The target is a DUF960 domain-containing protein from Bacillaceae.

Target sequence: MTEKHKSRYMTKAINEELNVKLQMTLWQLMDILALKRKDKMDYLQVFDIIVSGSRLKIINKQEHPYMVEKFININGNTITKSITVWIIDDIDKQTMLFPSDY

Starting nanobody, numbered sequentially along the chain: ELQLVESGGGLVQAGGSLTVSCAASGRTRYIGKMGWSRQAPGKERELVAVIFRNGRTEYADTVKGRFTISRDNAKNTLYLQMNSLKPEDTAMYYCAARLIGRPGADYWGQGTQVTVSG

Structure prediction before any mutation:
Amino acid sequence: MTEKHKSRYMTKAINEELNVKLQMTLWQLMDILALKRKDKMDYLQVFDIIVSGSRLKIINKQEHPYMVEKFININGNTITKSITVWIIDDIDKQTMLFPSDY
Amino acid sequence: ELQLVESGGGLVQAGGSLTVSCAASGRTRYIGKMGWSRQAPGKERELVAVIFRNGRTEYADTVKGRFTISRDNAKNTLYLQMNSLKPEDTAMYYCAARLIGRPGADYWGQGTQVTVSG
Repeated sequence: MTEKHKSRYMTKAINEELNVKLQMTLWQLMDILALKRKDKMDYLQVFDIIVSGSRLKIINKQEHPYMVEKFININGNTITKSITVWIIDDIDKQTMLFPSDY
Repeated sequence: ELQLVESGGGLVQAGGSLTVSCAASGRTRYIGKMGWSRQAPGKERELVAVIFRNGRTEYADTVKGRFTISRDNAKNTLYLQMNSLKPEDTAMYYCAARLIGRPGADYWGQGTQVTVSG
């Protein structure tokens, strides 16, 4: 049985400033997290993308219930400073944005 | 700013049903979660039910199976359907909302009284 995906959107800032590979990675992580957490998936998903030498570490956090998940090493790093990205989960859509877009 | 106004409270006999409503206005698109809390005389305010922006709901054990929280996003209105009411449900019922990414920034209504008589 194929589960229907919500429509996925991004802000203008995400479209212009976050490379497509990272965007796709975060969406893939959303899919992994939703499968693992199921009905405990919080509406605000916080992704801290941390630059560590030539690699990236991504830390996901949610508040209710509190959960943290760590993901490692994305090849082809194109960011030079650590950043935070949010995904807001609504009933009919999901939106990727920077906290400053809020 | 975000404003919350409760309505629908009243007097109801034990075993009866009642729906309370909360109309939200202002910055409603920034709401991450909404909920109902209640306070009986001489008691602390307790969480009753929460609905999250993504549709997930949570209930206090004391009301599970009897109360249903729901939200009409088109009308920016939160509901609490209360069935099988008991005298212990007598309380002032408060609507609350929290904005996305703003922990500790709860907005509260003034409350609506629900009285369940014996």

All structures and binding changes here are computed predictions, not measurements.

## Step 1: R56N

Given R56N, predicted binding to the target drops. Arg56, in the binder's CDR2, hydrogen bonds to the backbone of target His64, and the much shorter asparagine may not reach that far. The variant cannot be placed reliably, so the starting design remains the template, the best design so far on which each step builds.

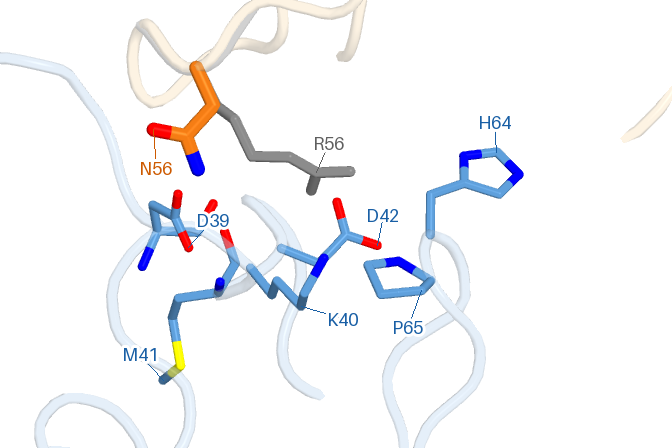
R56N laid onto the template's pose near target Asp39, Asp42 and His64, with the old side chain gray, the new one orange and target residues blue. Dashes in these pictures mark polar contacts in a single prediction; the text follows the consensus of the predictions, so the two can differ.

## Step 2: R53F

If R53F is made, binding is likely to be poorer. Arg53 in CDR2 lies against target Tyr43, Ile88 and Asp90 and forms a salt bridge with Asp90. Phenylalanine offers bulk but no charge to pair with the aspartate, which may be why no dependable binding mode emerges. The replacement is dropped.

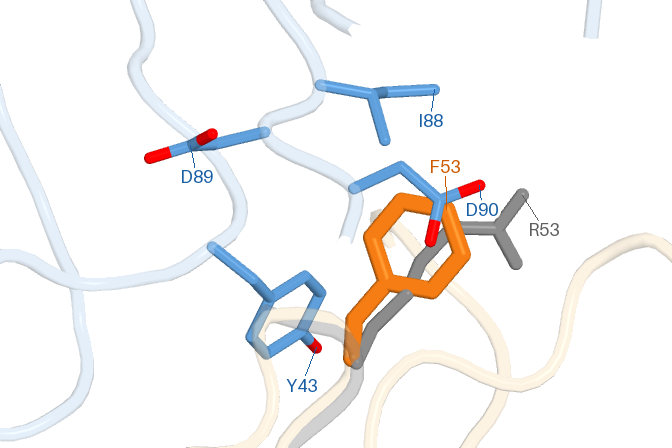
R53F with target Tyr43, Ile88, Asp89 and Asp90.

## Step 3: P103G

Under P103G, the interface is predicted to become stronger. Pro103 in CDR3 only grazes target Glu63, and glycine makes no lasting contact. Elsewhere, binder Arg56 gains a salt bridge with target Asp42, while binder Arg53 stops packing against Asp90 but keeps that salt bridge. The benefit seems indirect, perhaps from a more flexible loop. This variant becomes the template.

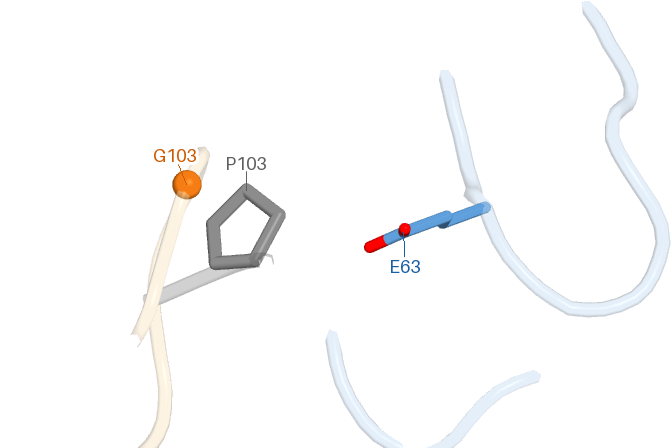
P103G with target Glu63.

## Step 4: K33L+N54R+I100M

K33L+N54R+I100M is modeled here, and it appears to impair binding severely. In the template, binder Asn54 hydrogen bonds to target Asp89 and the Met41 backbone, and binder Ile100 nestles among target Tyr43, Leu44, Trp86, Ile88 and Tyr102. Lys33 in CDR1 just brushes target His64. Longer side chains at 54 and 100 may fit badly, but the variant has no trustworthy pose and the three effects cannot be separated. None is kept.

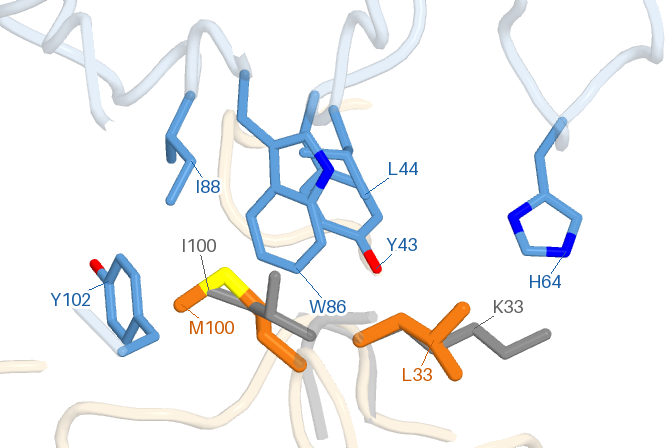
I100M and K33L laid onto the template's pose, with target Tyr43, Leu44, His64, Trp86, Ile88 and Tyr102.

## Step 5: F52D+R53L+R98S

The predicted outcome of F52D+R53L+R98S is a large loss of binding. The model finds no convincing placement, and the template stands. Binder Phe52 rests against target Tyr43 and His64, rings that a small charged aspartate would probably cover poorly. Leucine cannot reproduce the salt bridge from binder Arg53 to target Asp90, while Arg98 in CDR3 has only marginal contact with target Glu63 to lose. Any of the three may contribute.

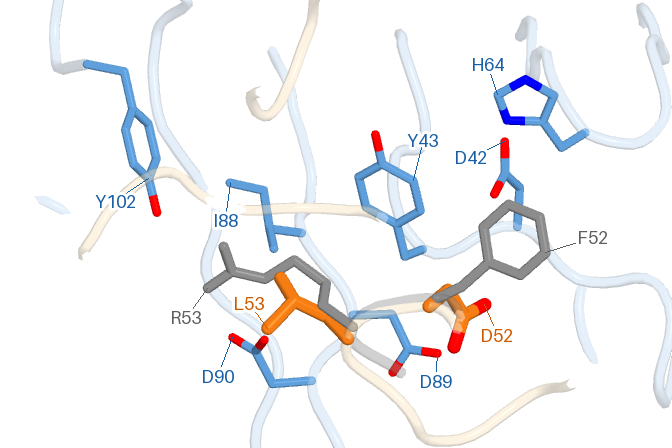
R53L and F52D laid onto the template's pose, with target Tyr43, His64, Ile88 and Asp90.

## Step 6: Y30R+I100P+D106E

The Y30R+I100P+D106E variant is predicted to be a much stronger binder than the template. Where Tyr30 in CDR1 simply leans on target Tyr102, Arg30 adds hydrogen bonds, through its own backbone and to the backbone of Tyr102. In CDR3, Pro100 retains contact with target Tyr43, Trp86 and Tyr102 but gives up Leu44 and Ile88. Binder position 106 has no stable contact before or after.

Binder Arg53 also gains a hydrogen bond to target Tyr102, and binder Arg98 a salt bridge with target Glu63. Binder Asn54 now touches target Asp90 but loses its bond to the Met41 backbone. The richer polar network plausibly explains the gain, though this step credits no single replacement. All three enter the template.

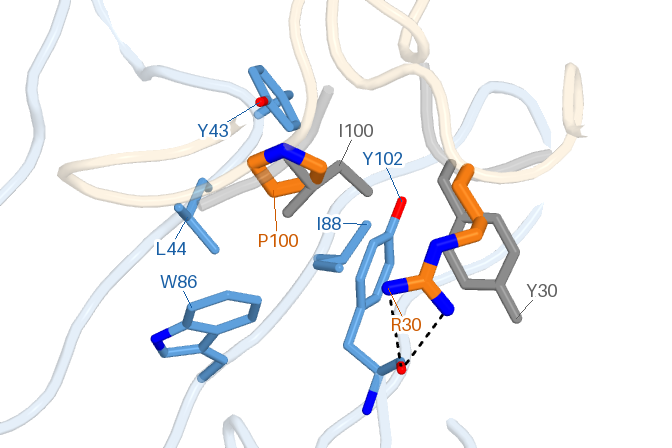
I100P and Y30R with target Tyr43, Leu44, Trp86, Ile88 and Tyr102.

## Step 7: G101A

With G101A, predicted binding falls sharply. Gly101 in CDR3 lightly touches target Leu44 and Trp86. Alanine packs against Trp86, but the salt bridge between binder Arg98 and target Glu63 disappears. Even a methyl group may shift this loop enough to cost more than the new contact is worth. Gly101 stays.

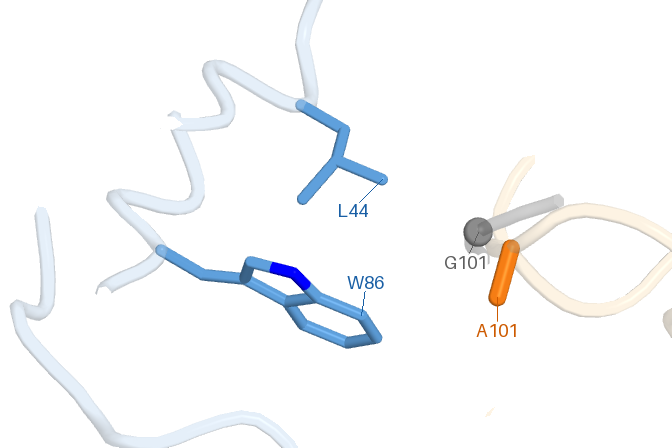
G101A with target Leu44 and Trp86.

## Step 8: R30L+V50Y+F52Y

If R30L+V50Y+F52Y is made, binding is expected to be far poorer. Leucine at binder position 30 has no side-chain donor for target Tyr102. In CDR2, Val50 has no regular target contact and becomes much bulkier, while Phe52 acquires a hydroxyl beside target Tyr43 and His64. The resulting pose is too uncertain to show which matters most, and the set is discarded.

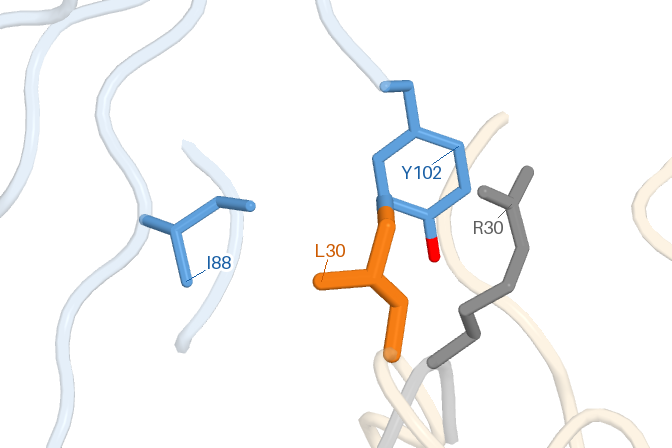
R30L with target Ile88 and Tyr102.

## Step 9: R53Q

Under R53Q, the modeled interface becomes much weaker. Binder Gln53 still meets target Tyr43, and it touches and hydrogen bonds to Asp90, but arginine's salt bridge, Ile88 contact and bond to Tyr102 are gone. Binder Asn54 also loses its packing with Asp90, and binder Arg30 ends up near the like-charged target Lys93. A neutral hydrogen bond seems a poor substitute for arginine's charge and reach, so the template keeps Arg53.

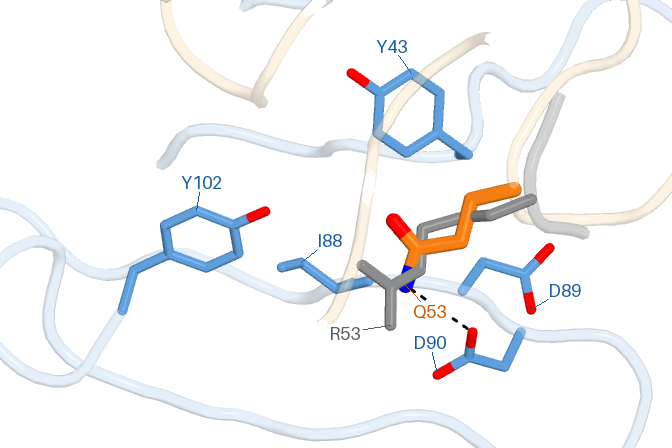
R53Q with target Tyr43, Ile88, Asp90 and Tyr102.

## Step 10: R30G+G32A+R98E

When modeled, R30G+G32A+R98E appears to impair binding greatly, leaving no credible pose. The binder loses the Arg30 side chain at target Tyr102 and adds a methyl at Gly32, which skims target Tyr43. R98E puts a negative charge where a positive one paired with target Glu63. Repulsion there is plausible but is not tested alone. The template is unchanged.

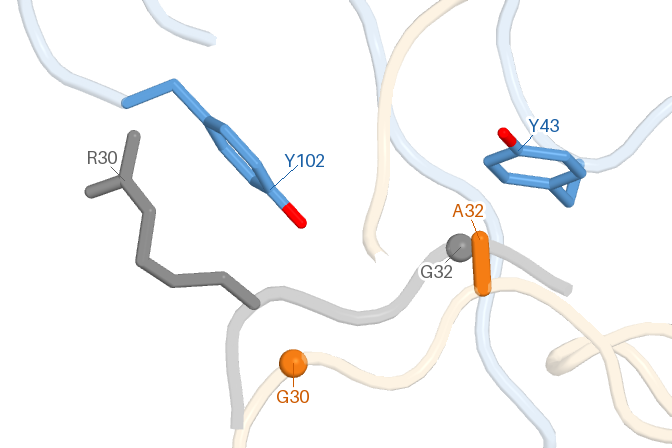
R30G and G32A with target Tyr43 and Tyr102.

## Step 11: R30V+K33E+R56D

The computed result of R30V+K33E+R56D is a large loss in target engagement. The binder shifts, with Val30 lying against target Tyr43, Ile88 and Asp90 and holding Tyr102 only through its own backbone. Binder Glu33 sits near the like-charged target Glu63. Binder Asp56 touches and hydrogen bonds to target His64, in place of arginine's bonds to the Asp39 and His64 backbones.

Binder Leu99 picks up target Tyr102, but in CDR2 Phe52 loses target Tyr43 and Arg53 loses target Ile88 and Tyr102. Added acids probably suit this acidic surface poorly, although the valine may share the blame. Nothing carries forward.

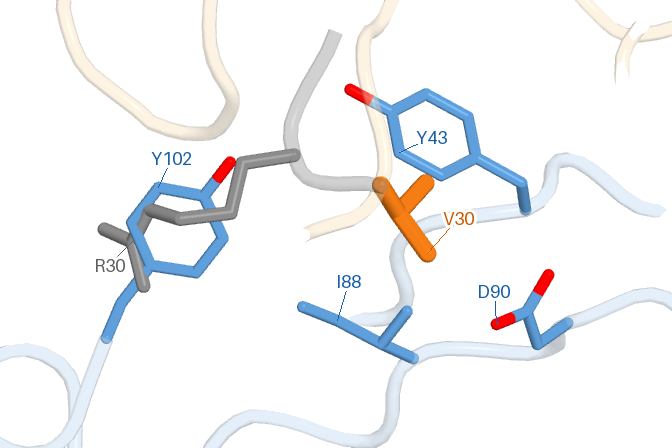
R30V with the template laid onto the new pose, showing target Tyr43, Ile88, Asp90 and Tyr102.

## Step 12: R30Y

The R30Y variant is predicted to bind far more weakly than the template. The restored Tyr30 contacts target Ile88 and Tyr102, and its backbone bonds to target Tyr43. The pose moves, so binder Arg27 and Arg29 take over hydrogen bonding to Tyr102, while binder Phe52 parts from Tyr43 and binder Arg53 from Ile88 and Tyr102. This reversal isolates one part of step 6 and shows that Arg30 matters, at least alongside Pro100 and Glu106. Arg30 is retained.

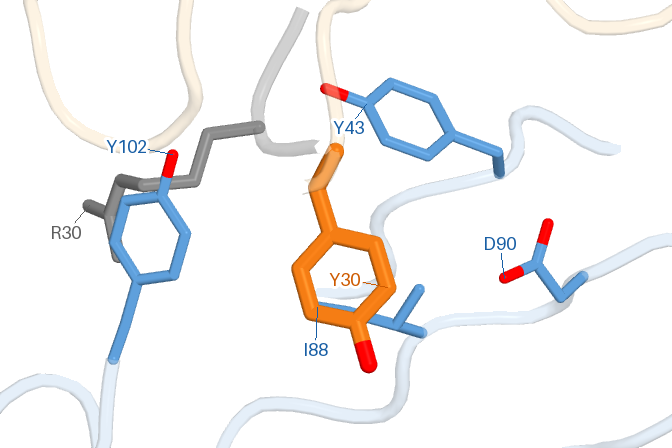
R30Y with the template laid onto the new pose, showing target Tyr43, Ile88, Asp90 and Tyr102.

## Step 13: G32F

Given G32F, computed binding drops steeply. Gly32 in CDR1 makes only glancing contact with target Tyr43, but light contact need not mean spare room. A phenyl ring may crowd the interface or distort the loop, though no reliable structure is available to confirm either. The glycine stays.

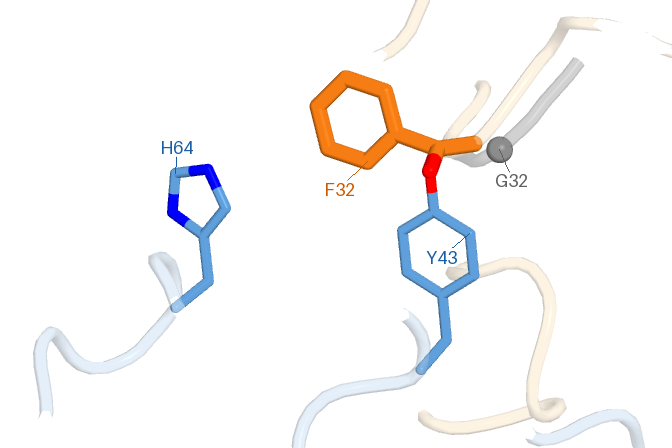
G32F with target Tyr43 and His64.

## Step 14: F52Q+R53H+R56I

If F52Q+R53H+R56I is made, binding is predicted to be much poorer. CDR2 gives up the ring against target Tyr43 and His64, the arginine paired with target Asp90, and the arginine bonded to the target backbone at Asp39 and His64. The model cannot settle on a pose. The loss fits the earlier single replacements at 53 and 56 but reveals little about 52 itself. The template holds.

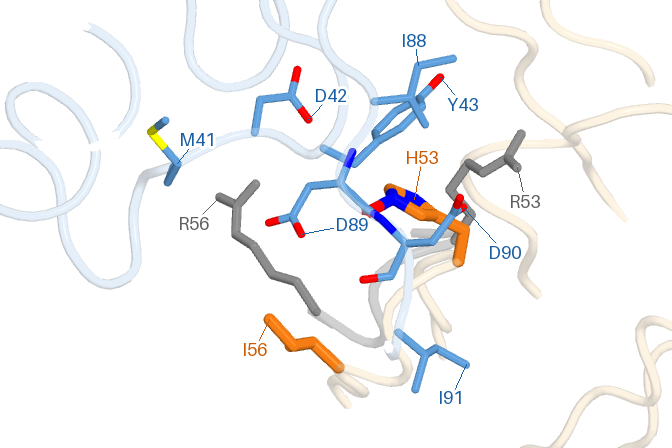
R53H and R56I with target Met41, Asp42, Tyr43, Ile88 and Asp90.

## Step 15: R30G

Under R30G, the interface is expected to become weaker. Binder Gly30 preserves the hydrogen bond from its own backbone to target Tyr102, but loses arginine's packing and its bond to the Tyr102 backbone. The cost is smaller than with tyrosine, perhaps because glycine removes contacts without displacing the binder. The replacement is not adopted.

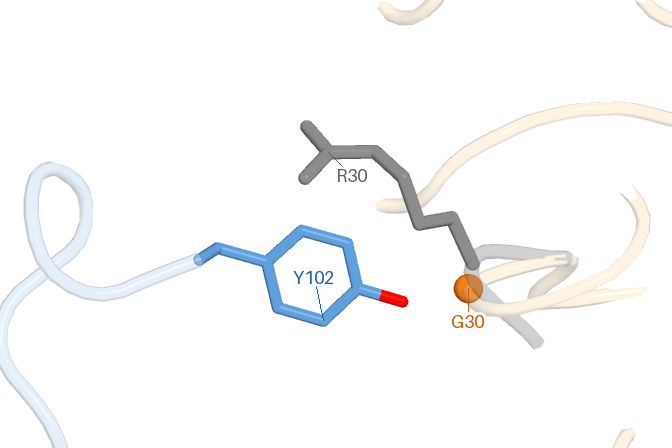
R30G with target Tyr102.

## Step 16: G55F

G55F is modeled in this case, and it appears to impair binding heavily. Gly55 in CDR2 hardly reaches target Ile91, whereas phenylalanine packs against it. Yet binder Arg98 loses its salt bridge with target Glu63, as in step 7. The local contacts do not explain the loss; the CDR2 turn may need glycine's backbone freedom. Gly55 remains.

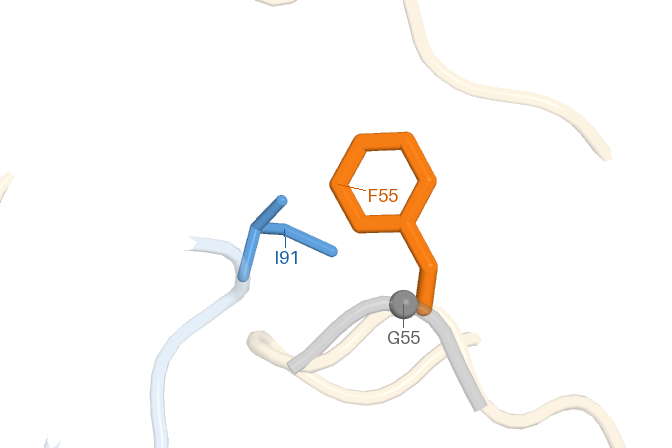
G55F with target Ile91.

## Step 17: R30L

The predicted outcome of R30L alone is a large loss of binding, with no well-defined complex. Leucine could offer target Tyr102 a nonpolar surface, but it lacks the length, charge and hydrogen-bond donors of binder Arg30, so packing alone seems insufficient. This replacement could account for step 8 by itself, leaving V50Y and F52Y unjudged. The template keeps its arginine.

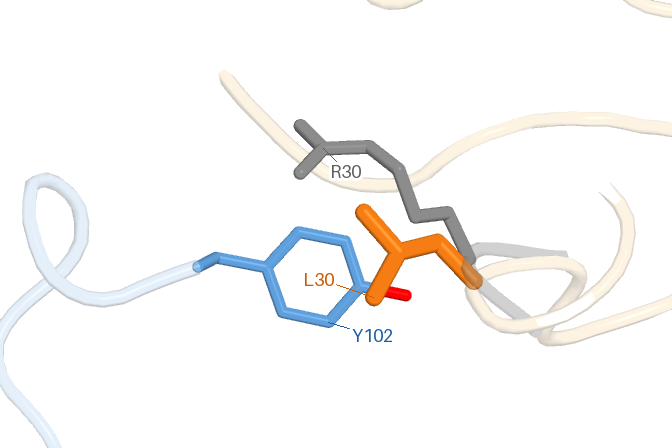
R30L laid onto the template's pose, with target Tyr102.

## Step 18: R30H+F52M+P100S

The R30H+F52M+P100S variant is computed to be a far weaker binder than the template. Histidine shortens the binder's reach toward target Tyr102, methionine removes the ring beside target Tyr43 and His64, and serine replaces the rigid, nonpolar proline against target Tyr43, Trp86 and Tyr102. With all three loops altered and the placement uncertain, the cause cannot be narrowed down. The variant is set aside.

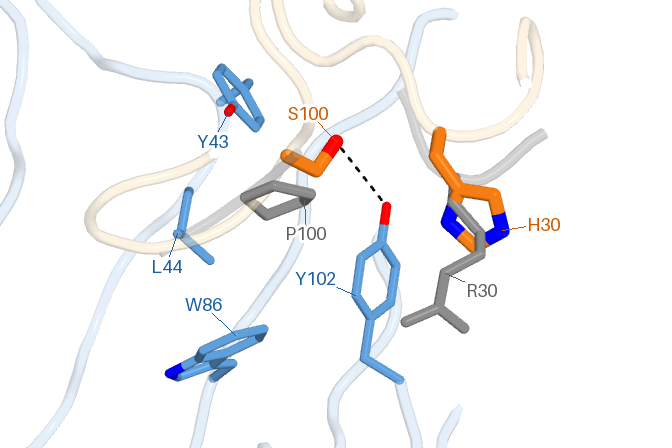
P100S and R30H with target Tyr43, Leu44, Trp86 and Tyr102.

## The resulting design

The best design is the template from step 6, carrying Y30R+I100P+P103G+D106E. It is predicted to bind far better than the starting nanobody, with moderate confidence in the modeled interface.

Final sequence: ELQLVESGGGLVQAGGSLTVSCAASGRTRRIGKMGWSRQAPGKERELVAVIFRNGRTEYADTVKGRFTISRDNAKNTLYLQMNSLKPEDTAMYYCAARLPGRGGAEYWGQGTQVTVSG

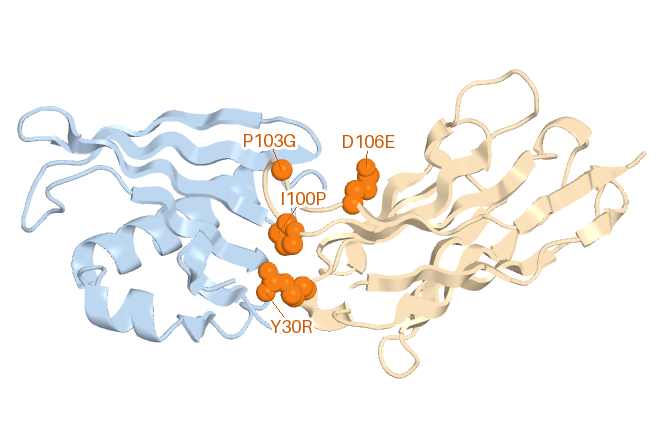
The whole final complex, with the target pale blue, the binder pale orange and side chains that differ from the start as orange spheres.

## What this target wants

The predictions favor a binder that covers the target's aromatic residues and brings arginines to its acidic side chains and exposed backbone. Single replacements give the firmest support to binder Arg30 at target Tyr102, binder Arg53 at target Asp90, Tyr43, Ile88 and Tyr102, and binder Arg56 at the target backbone of Asp39 and His64.

The other contact positions are only changed in combination, so their preferences are less certain. The favored binder has an aromatic ring at 52 against target Tyr43 and His64, a small amide at 54 bonded to target Asp89, a positive charge at 98 facing target Glu63, and a compact nonpolar proline at 100 against target Tyr43, Trp86 and Tyr102. Glycine is preferred to proline at binder position 103, despite making no lasting contact.

The predictions argue against swapping the interface arginines for neutral residues, against enlarging binder Gly32, Gly55 or Gly101, and, more tentatively, against placing acids on the contact face. New hydrophobic contact is not favored when it comes with a lost salt bridge or a displaced CDR2.